# Mutating a minibinder against a Giardia trafficking protein particle complex subunit

The target was a trafficking protein particle complex subunit from Giardia intestinalis.

Target sequence: MPPLQFYVYRRSGALLYFRAFEHADDAPMDMLAGLLFALRRSSVALTPGEDARLEFFKTDTYTCHIYETASGYWFVFLTRPESKPLSDELQAIYRDIFVPTVVKNLEWIPATSFQNNEAFTHALDLVVKNMPD

Starting binder sequence: SKAEEYAEQVIELLEKVPNIPESIKKVMAPLLELAASGLGEEELKKRVKKAAKENGVPPKNVELLFDDVVFLKEFIKKQ

A model of the two together, with the target as the first chain:
Amino acid sequence: MPPLQFYVYRRSGALLYFRAFEHADDAPMDMLAGLLFALRRSSVALTPGEDARLEFFKTDTYTCHIYETASGYWFVFLTRPESKPLSDELQAIYRDIFVPTVVKNLEWIPATSFQNNEAFTHALDLVVKNMPD
Amino acid sequence: SKAEEYAEQVIELLEKVPNIPESIKKVMAPLLELAASGLGEEELKKRVKKAAKENGVPPKNVELLFDDVVFLKEFIKKQ
Repeated sequence: MPPLQFYVYRRSGALLYFRAFEHADDAPMDMLAGLLFALRRSSVALTPGEDARLEFFKTDTYTCHIYETASGYWFVFLTRPESKPLSDELQAIYRDIFVPTVVKNLEWIPATSFQNNEAFTHALDLVVKNMPD
Repeated sequence: SKAEEYAEQVIELLEKVPNIPESIKKVMAPLLELAASGLGEEELKKRVKKAAKENGVPPKNVELLFDDVVFLKEFIKKQ
């Protein structure tokens, strides 16, 4: 199933990038950040010394897929509930798109928005277009 | 308040997610309420310690949890 939306958050909760591939309500975007922070911080407090990283969660309405980088960026796909896990695809977007087009862009200030980065958007759109149905 | 409305929406979403451990859900709902409550830091710390004890948070992690609630409070204010 193709994803509905894509997000990049900084660990601070700042939205750095957003792309909708199908129509979706903006309200989940704000609540999603709050939910991800709440889950991440509780998992650490409840399970110290274990890897408690959340890779996805499902609701009746959508599945949220998450990849957290070591540098504190959260890459997020929002999909229909039936979708298979997309953690590997998110890792590939980090490695093959974000690093070459955003990180290696000398004009980009780290941890800030890259919403207007056309090279990133173009590469992202191609990856999403080529995802299996 | 807007902070309380935001926290309630996140709690409502959290309660509908079936693959999150119940132990996490039980801790997160009261912490989100406390982060949005507008309580002063002294009363907030007292309430966080009480909620942590009631939900089985190890005593060594209670201070980390309070730091997380303070962080969530500032995060919610920015929303």

All structures and binding effects described here were predicted by computation, and none was measured in the laboratory.

1. What F75L did, basically, was leave predicted binding as it was. With either phenylalanine or leucine at this spot in the binder's fourth helix, the model could not place the binder reliably, so there were no contacts to compare. The starting design remained the parent sequence.

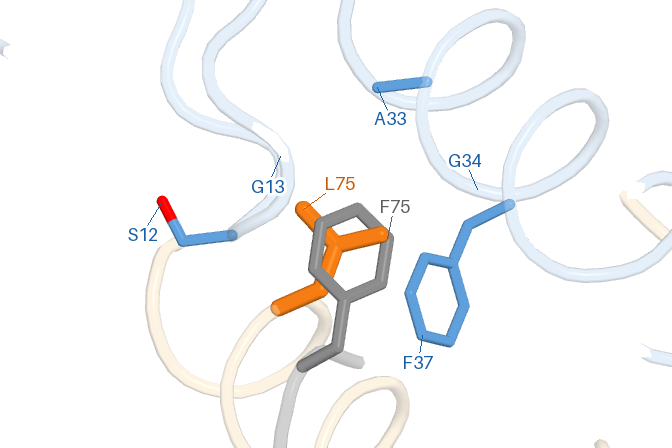
F75L near target Ala33, Gly34 and Phe37, with the old side chain in gray, the new one in orange and target residues in blue. In every panel, a dashed line is a polar contact in that particular model; the text counts only contacts that most of the models share.

2. Swapping in P18K made a far stronger predicted binder, now with a well-defined pose. Lys18, in the loop after the first helix, formed a salt bridge with target Asp60 and a main-chain hydrogen bond with the backbone of target Lys58. Proline has neither a charge nor a backbone NH, so the gain may have come both from the ion pair and from a loop better able to meet the target's strand. This variant became the parent sequence.

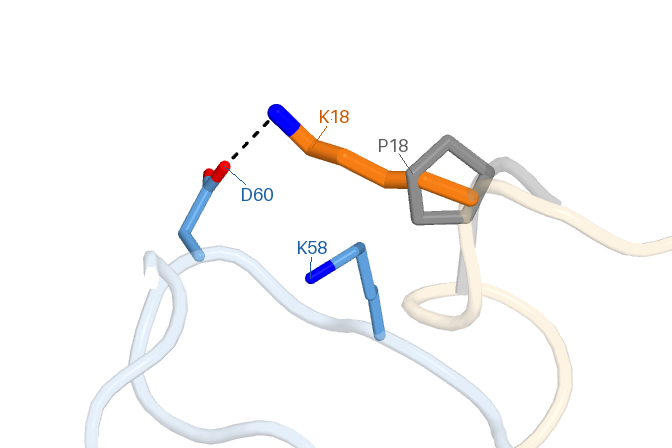
P18K with target Lys58 and Asp60.

3. Following D67E, the binder was predicted to bind about as strongly as before. Asp67, in the fourth helix, had only grazed target Arg41, and the longer glutamate made no lasting contact at all. The mutation was not kept.

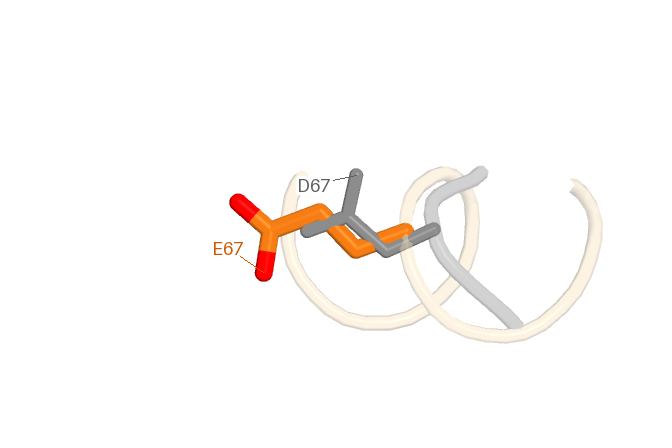
D67E, with no target residue near enough to be drawn.

4. Once F75L was in the sequence, this time alongside Lys18, predicted affinity was higher. Phe75 had lain against target Gly13, Ala33, Gly34 and Phe37, whereas leucine touched only Ala33 and Phe37. In the binder's first helix, meanwhile, Val10 picked up target Met31 and Leu13 picked up target Pro28. The smaller side chain perhaps let the helices settle closer, a benefit that had not shown while the binder lacked a defined pose. Leu75 was carried forward.

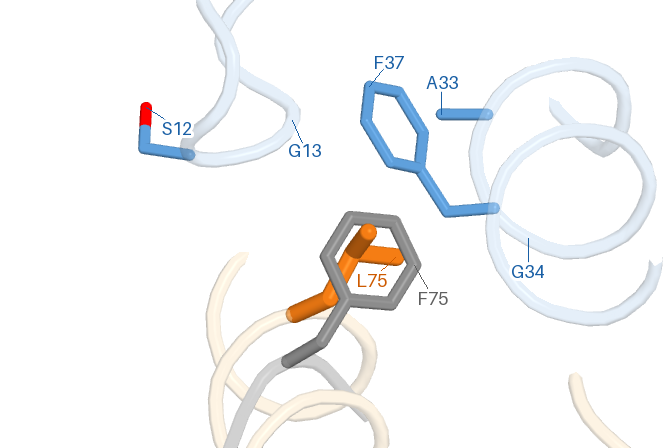
F75L with target Gly13, Ala33, Gly34 and Phe37.

5. The effect of V17I/F71I was to reduce predicted binding. In the loop, Ile17 kept valine's contact with target Phe57 and added Leu35 and Leu39. In the fourth helix, Ile71 retained target Phe37 but lost Ser12 and Arg41, which the aromatic ring had reached. Binder Val10, Met28 and Leu65 also each lost a contact. Losing the ring was a plausible cause, but so was crowding at position 17, and the pair was dropped.

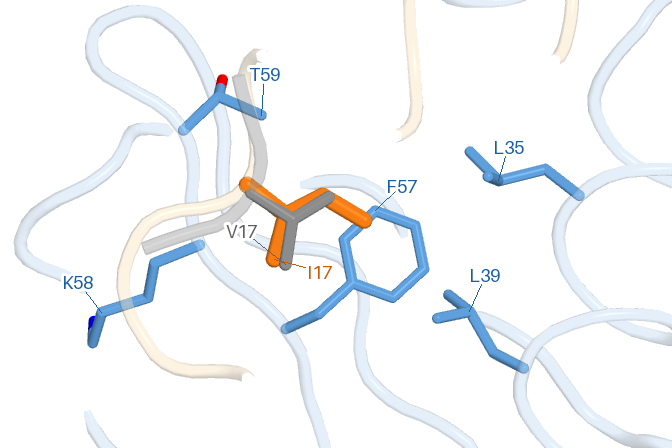
V17I with target Leu35, Leu39 and Phe57.

6. With K16Y/I20N swapped in, the binder ended up far weaker in the prediction. Lys16, at the end of the first helix, had rested on target Thr59, and Ile20, in the loop, on target Leu54. The variant could no longer be placed with confidence. A polar asparagine would be expected to suit a leucine neighbor poorly, though the bulky tyrosine could also have been responsible. Neither was kept.

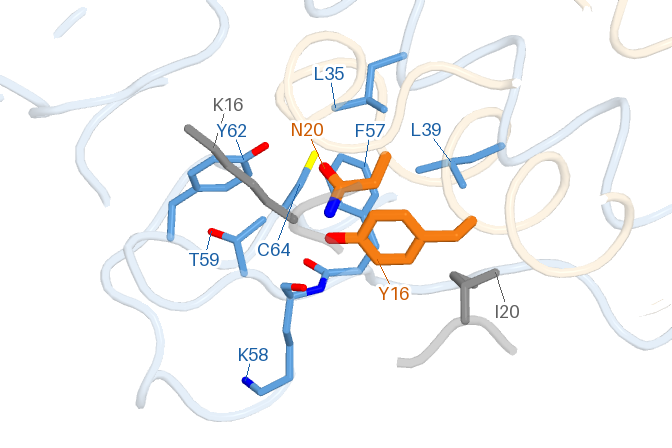
K16Y/I20N laid onto the parent's pose, with target Leu35, Leu39, Phe57 and Thr59.

7. Following L14Y, modelled binding was far weaker. Tyrosine preserved this first-helix position's contacts with target Leu35 and Leu39 and even added a hydrogen bond to Ser42. However, binder Met28 lost target Leu39, and binder Leu65 lost target Ala45 and Leu46. The larger ring probably wedged the neighboring helices away from the target, at a cost the hydrogen bond could not repay. Leu14 stayed.

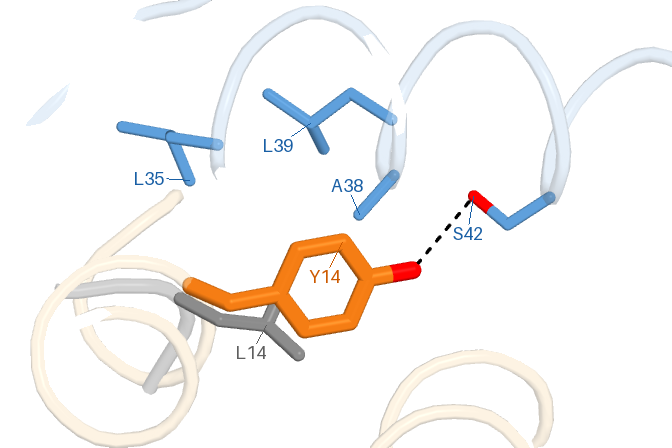
L14Y with target Leu35, Leu39 and Ser42.

8. With N61L in the sequence, computed affinity was essentially unchanged. Asn61, in the fourth helix, had hydrogen-bonded to the backbone of target Ala45, which leucine could only brush. Binder Ile20 and Leu65 also lost their contacts with target Leu54 and Ala45, respectively. The hydrogen bond seemed dispensable, but leucine offered no advantage and was not adopted.

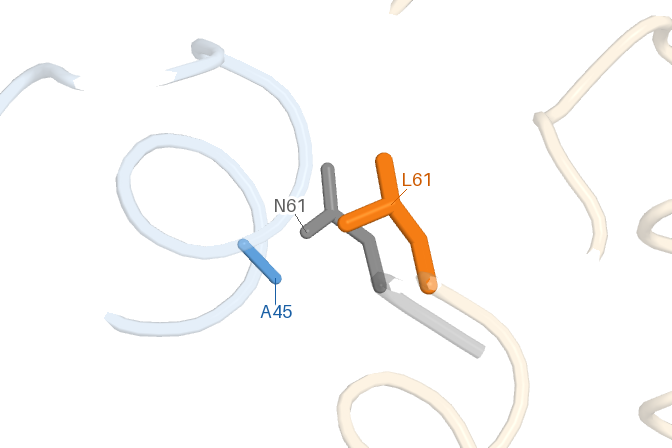
N61L with target Ala45.

9. What L32E/F71M did was sharply reduce predicted binding, leaving no dependable pose. Leu32, in the second helix, had touched target Ala38, while Phe71 had spanned target Ser12, Phe37 and Arg41. A charge against a nonpolar surface and a flexible chain in place of a flat ring could each have done harm. Both variants that replaced Phe71 had fared badly, but each carried a second mutation, so its share was unresolved. The parent sequence stood.

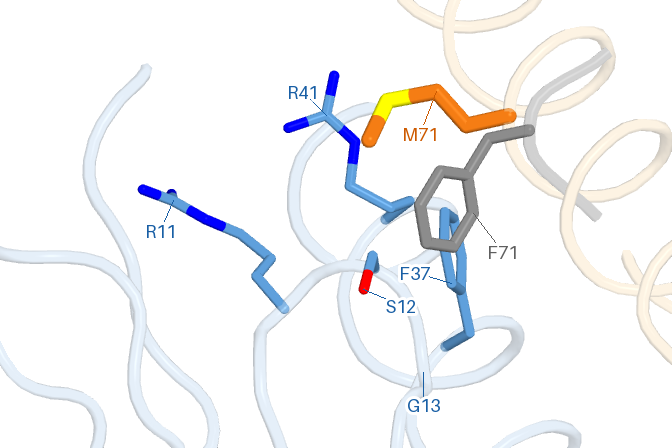
F71M with target Ser12, Phe37 and Arg41.

10. Swapping in I20V gave a stronger predicted binder. Isoleucine had contacted only target Leu54, while valine, one carbon smaller, touched both Leu54 and Leu39. The likely explanation was that the loop could sit more snugly against the two leucines while keeping its hydrophobic character. This variant became the parent sequence.

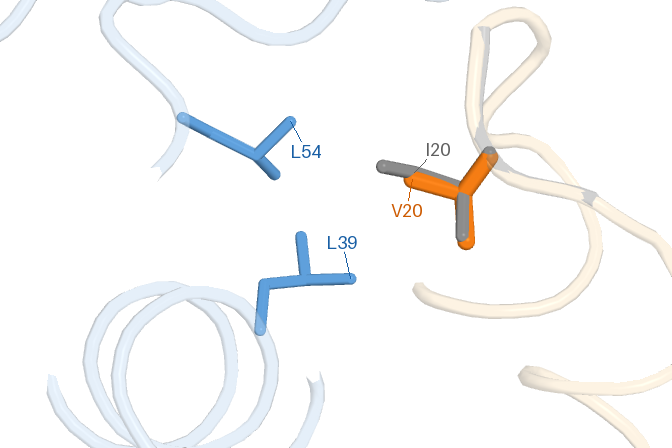
I20V with target Leu39 and Leu54.

11. Following N19Y, the binder was expected to bind more weakly. Asn19 had hydrogen-bonded to the backbone of target Phe56 and Lys58 and lain against Phe57. Tyrosine gave up all of this for a glancing touch on Lys58, and binder Lys16 and Met28 lost target Thr59 and Leu39, respectively. A short amide can both donate to and accept from an exposed strand edge, which probably explained why the ring was a poor substitute. Asn19 was retained.

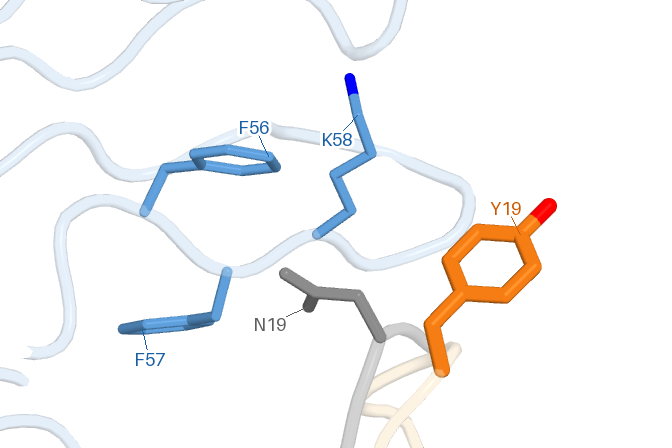
N19Y with target Phe56, Phe57 and Lys58.

12. Once L13E/M28V was in the sequence, predicted affinity rose. In the first helix, Glu13 kept leucine's contacts with target Met31 and Leu35, exchanged Pro28 for Met29, and hydrogen-bonded to Tyr62. Glutamate could presumably lay its methylenes on the nonpolar surface while offering its carboxylate to the hydroxyl. In the second helix, Val28 touched only target Ala38, where methionine had also reached Leu39 and Ser42. Binder Leu32 registered a contact with target Ala38, and binder Asp68 gained a hydrogen bond to target Ser42, perhaps using the vacated room. Neither mutation could be credited alone, and both were carried forward.

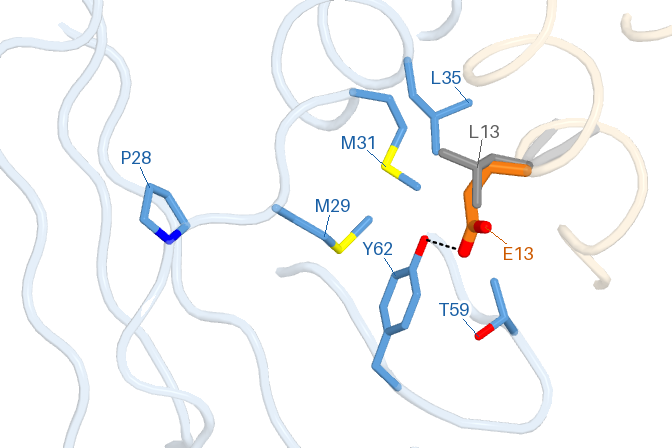
L13E with target Pro28, Met29, Met31, Leu35 and Tyr62.

13. Q9K/D68N basically left modelled binding where it was. In the first helix, Gln9 had only skimmed target Met31, whereas Lys9 formed a salt bridge with target Asp30. In the fourth, Asn68 replaced aspartate's salt bridge to target Arg41 with a hydrogen bond and kept the one to Ser42. Binder Asn19 also gained a contact with target Lys58. The changes might have cancelled, or each might have mattered little. The pair was not kept.

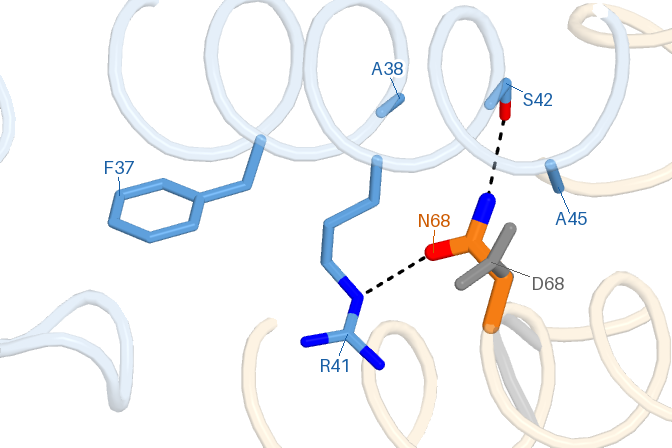
D68N with target Arg41 and Ser42.

14. Swapping in V10L produced a weaker predicted binder. Leucine met the same target residues as valine, namely Met31, Gly34 and Leu35. But binder Tyr6 lost both its packing and its hydrogen bond with target Gly34, and binder Glu13 lost target Met29, although binder Asn19 gained a contact with target Phe56. Glycine lets a helix approach closely, and the longer side chain probably propped the first helix away. Val10 stayed.

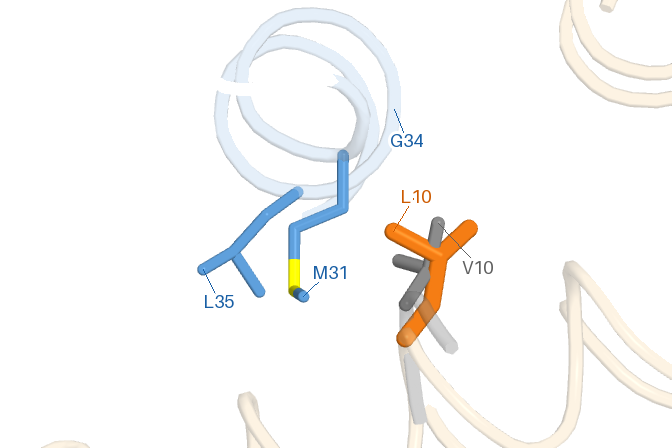
V10L with target Met31, Gly34 and Leu35.

15. Following K78L, predicted binding was about as strong as before. Lys78, near the end of the fourth helix, had no persistent partner on the target. Leucine reached target Ser12 and Ala14, and binder Val17 gained target Leu35. These additions seemed too slight to matter, and the parent sequence was unchanged.

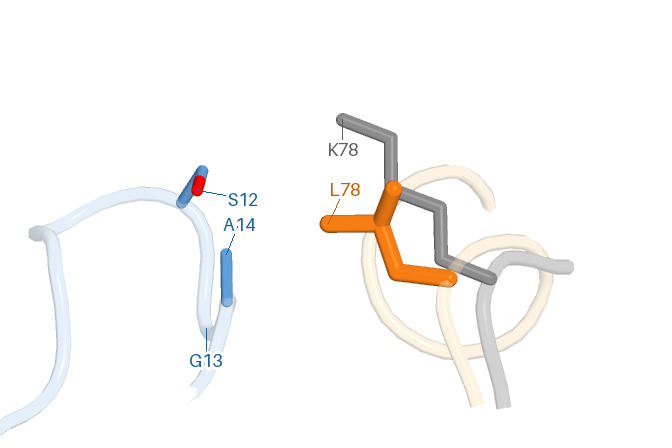
K78L with target Ser12 and Ala14.

16. With Q9K alone in the sequence, expected affinity was much the same. Lysine again traded glutamine's faint contact with target Met31 for a salt bridge to Asp30, possibly too exposed to solvent to contribute much. This suggested that D68N had also been roughly neutral in variant 13. Gln9 was retained.

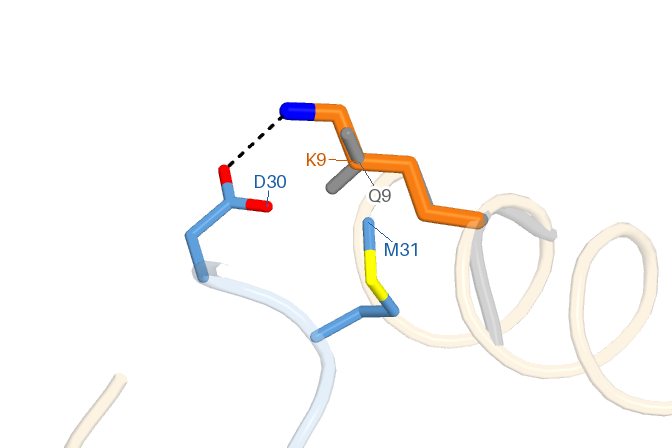
Q9K with target Asp30 and Met31.

17. V70I did little to predicted binding. Neither valine nor isoleucine at this fourth-helix position held a contact with the target. Binder Asp68 lost its hydrogen bond to target Ser42 without evident cost, which argued against that bond being essential. The mutation was set aside.

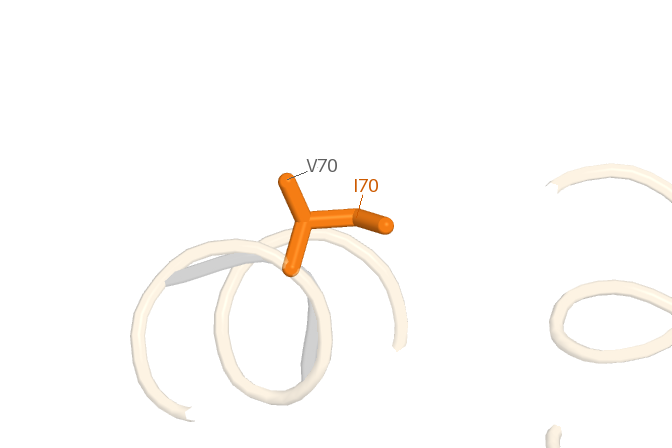
V70I, with no target residue near enough to be drawn.

18. With I24L swapped in, the binder ended up comparable to the parent sequence in predicted strength. Ile24, in the second helix, had touched only target Leu46, and leucine added Leu39, Ser42 and Ser43. Binder Val20 lost target Leu39, however, so the packing may simply have been redistributed. Ile24 stayed.

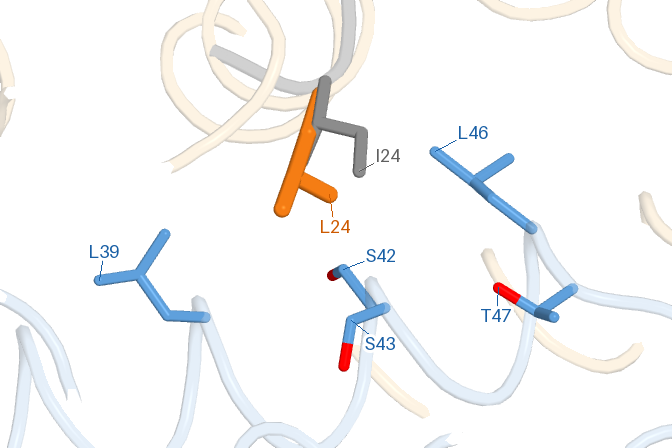
I24L with target Leu39, Ser42, Ser43 and Leu46.

19. Following V27L, computed binding was about the same. Both side chains reached from the second helix to target Leu46. Binder Ile24 gained target Ser43, while binder Val20 lost target Leu54 and binder Leu64 and Leu65 lost target Ala45. The contacts did not explain why these losses cost so little. The mutation was not adopted.

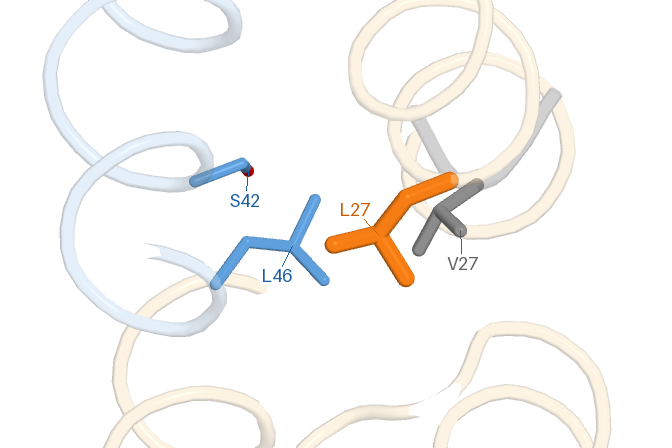
V27L with target Ser42 and Leu46.

The best design was variant 12, carrying L13E/P18K/I20V/M28V/F75L. It had a confidently modelled interface and was predicted to bind far better than the starting design.

Final binder sequence: SKAEEYAEQVIEELEKVKNVPESIKKVVAPLLELAASGLGEEELKKRVKKAAKENGVPPKNVELLFDDVVFLKELIKKQ

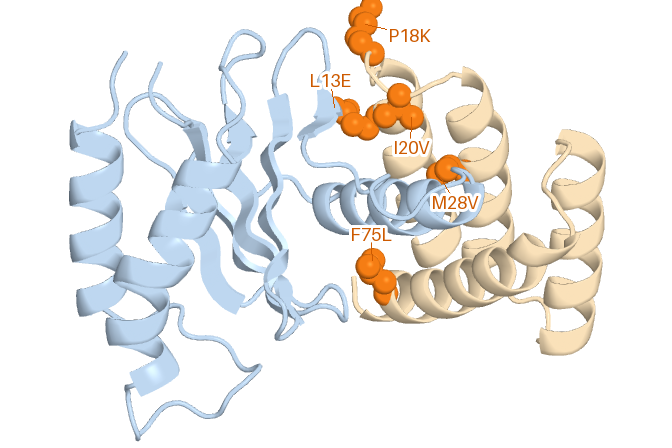
The final complex, with the target in pale blue, the binder in pale orange and the side chains that differ from the start as orange spheres.

Taken together, the predictions favored a binder that gripped the target's Phe56 to Lys58 strand with a polar loop and covered the Met31 to Leu46 helix with compact hydrophobic side chains. In the binder's loop, they favored lysine over proline at 18, beside target Asp60, asparagine at 19 for the strand backbone, and valine at 20 against target Leu39 and Leu54.

Along the target's helix, the predictions preferred valine at binder position 10, next to binder Tyr6 and facing target Gly34, with leucine at 14 for target Leu35 and Leu39 and at 75 for target Ala33 and Phe37. Binder Glu13, reaching target Tyr62, and Val28 were favored as a pair. Binder Phe71 and Leu32 looked worth preserving, though neither was tested alone. Either aspartate or asparagine appeared acceptable at 68, opposite target Arg41 and Ser42, and positions 24 and 27 each accepted both aliphatic residues tried against target Leu46.

The main things to avoid, by these predictions, were added bulk at binder positions 10 and 14, loss of the amide at 19 and, less certainly, polar or charged residues at 20 and 32. Extra contacts from positions 9 and 78 brought no predicted gain, and a new contact was a poor bargain when the rest of the interface loosened to make room for it.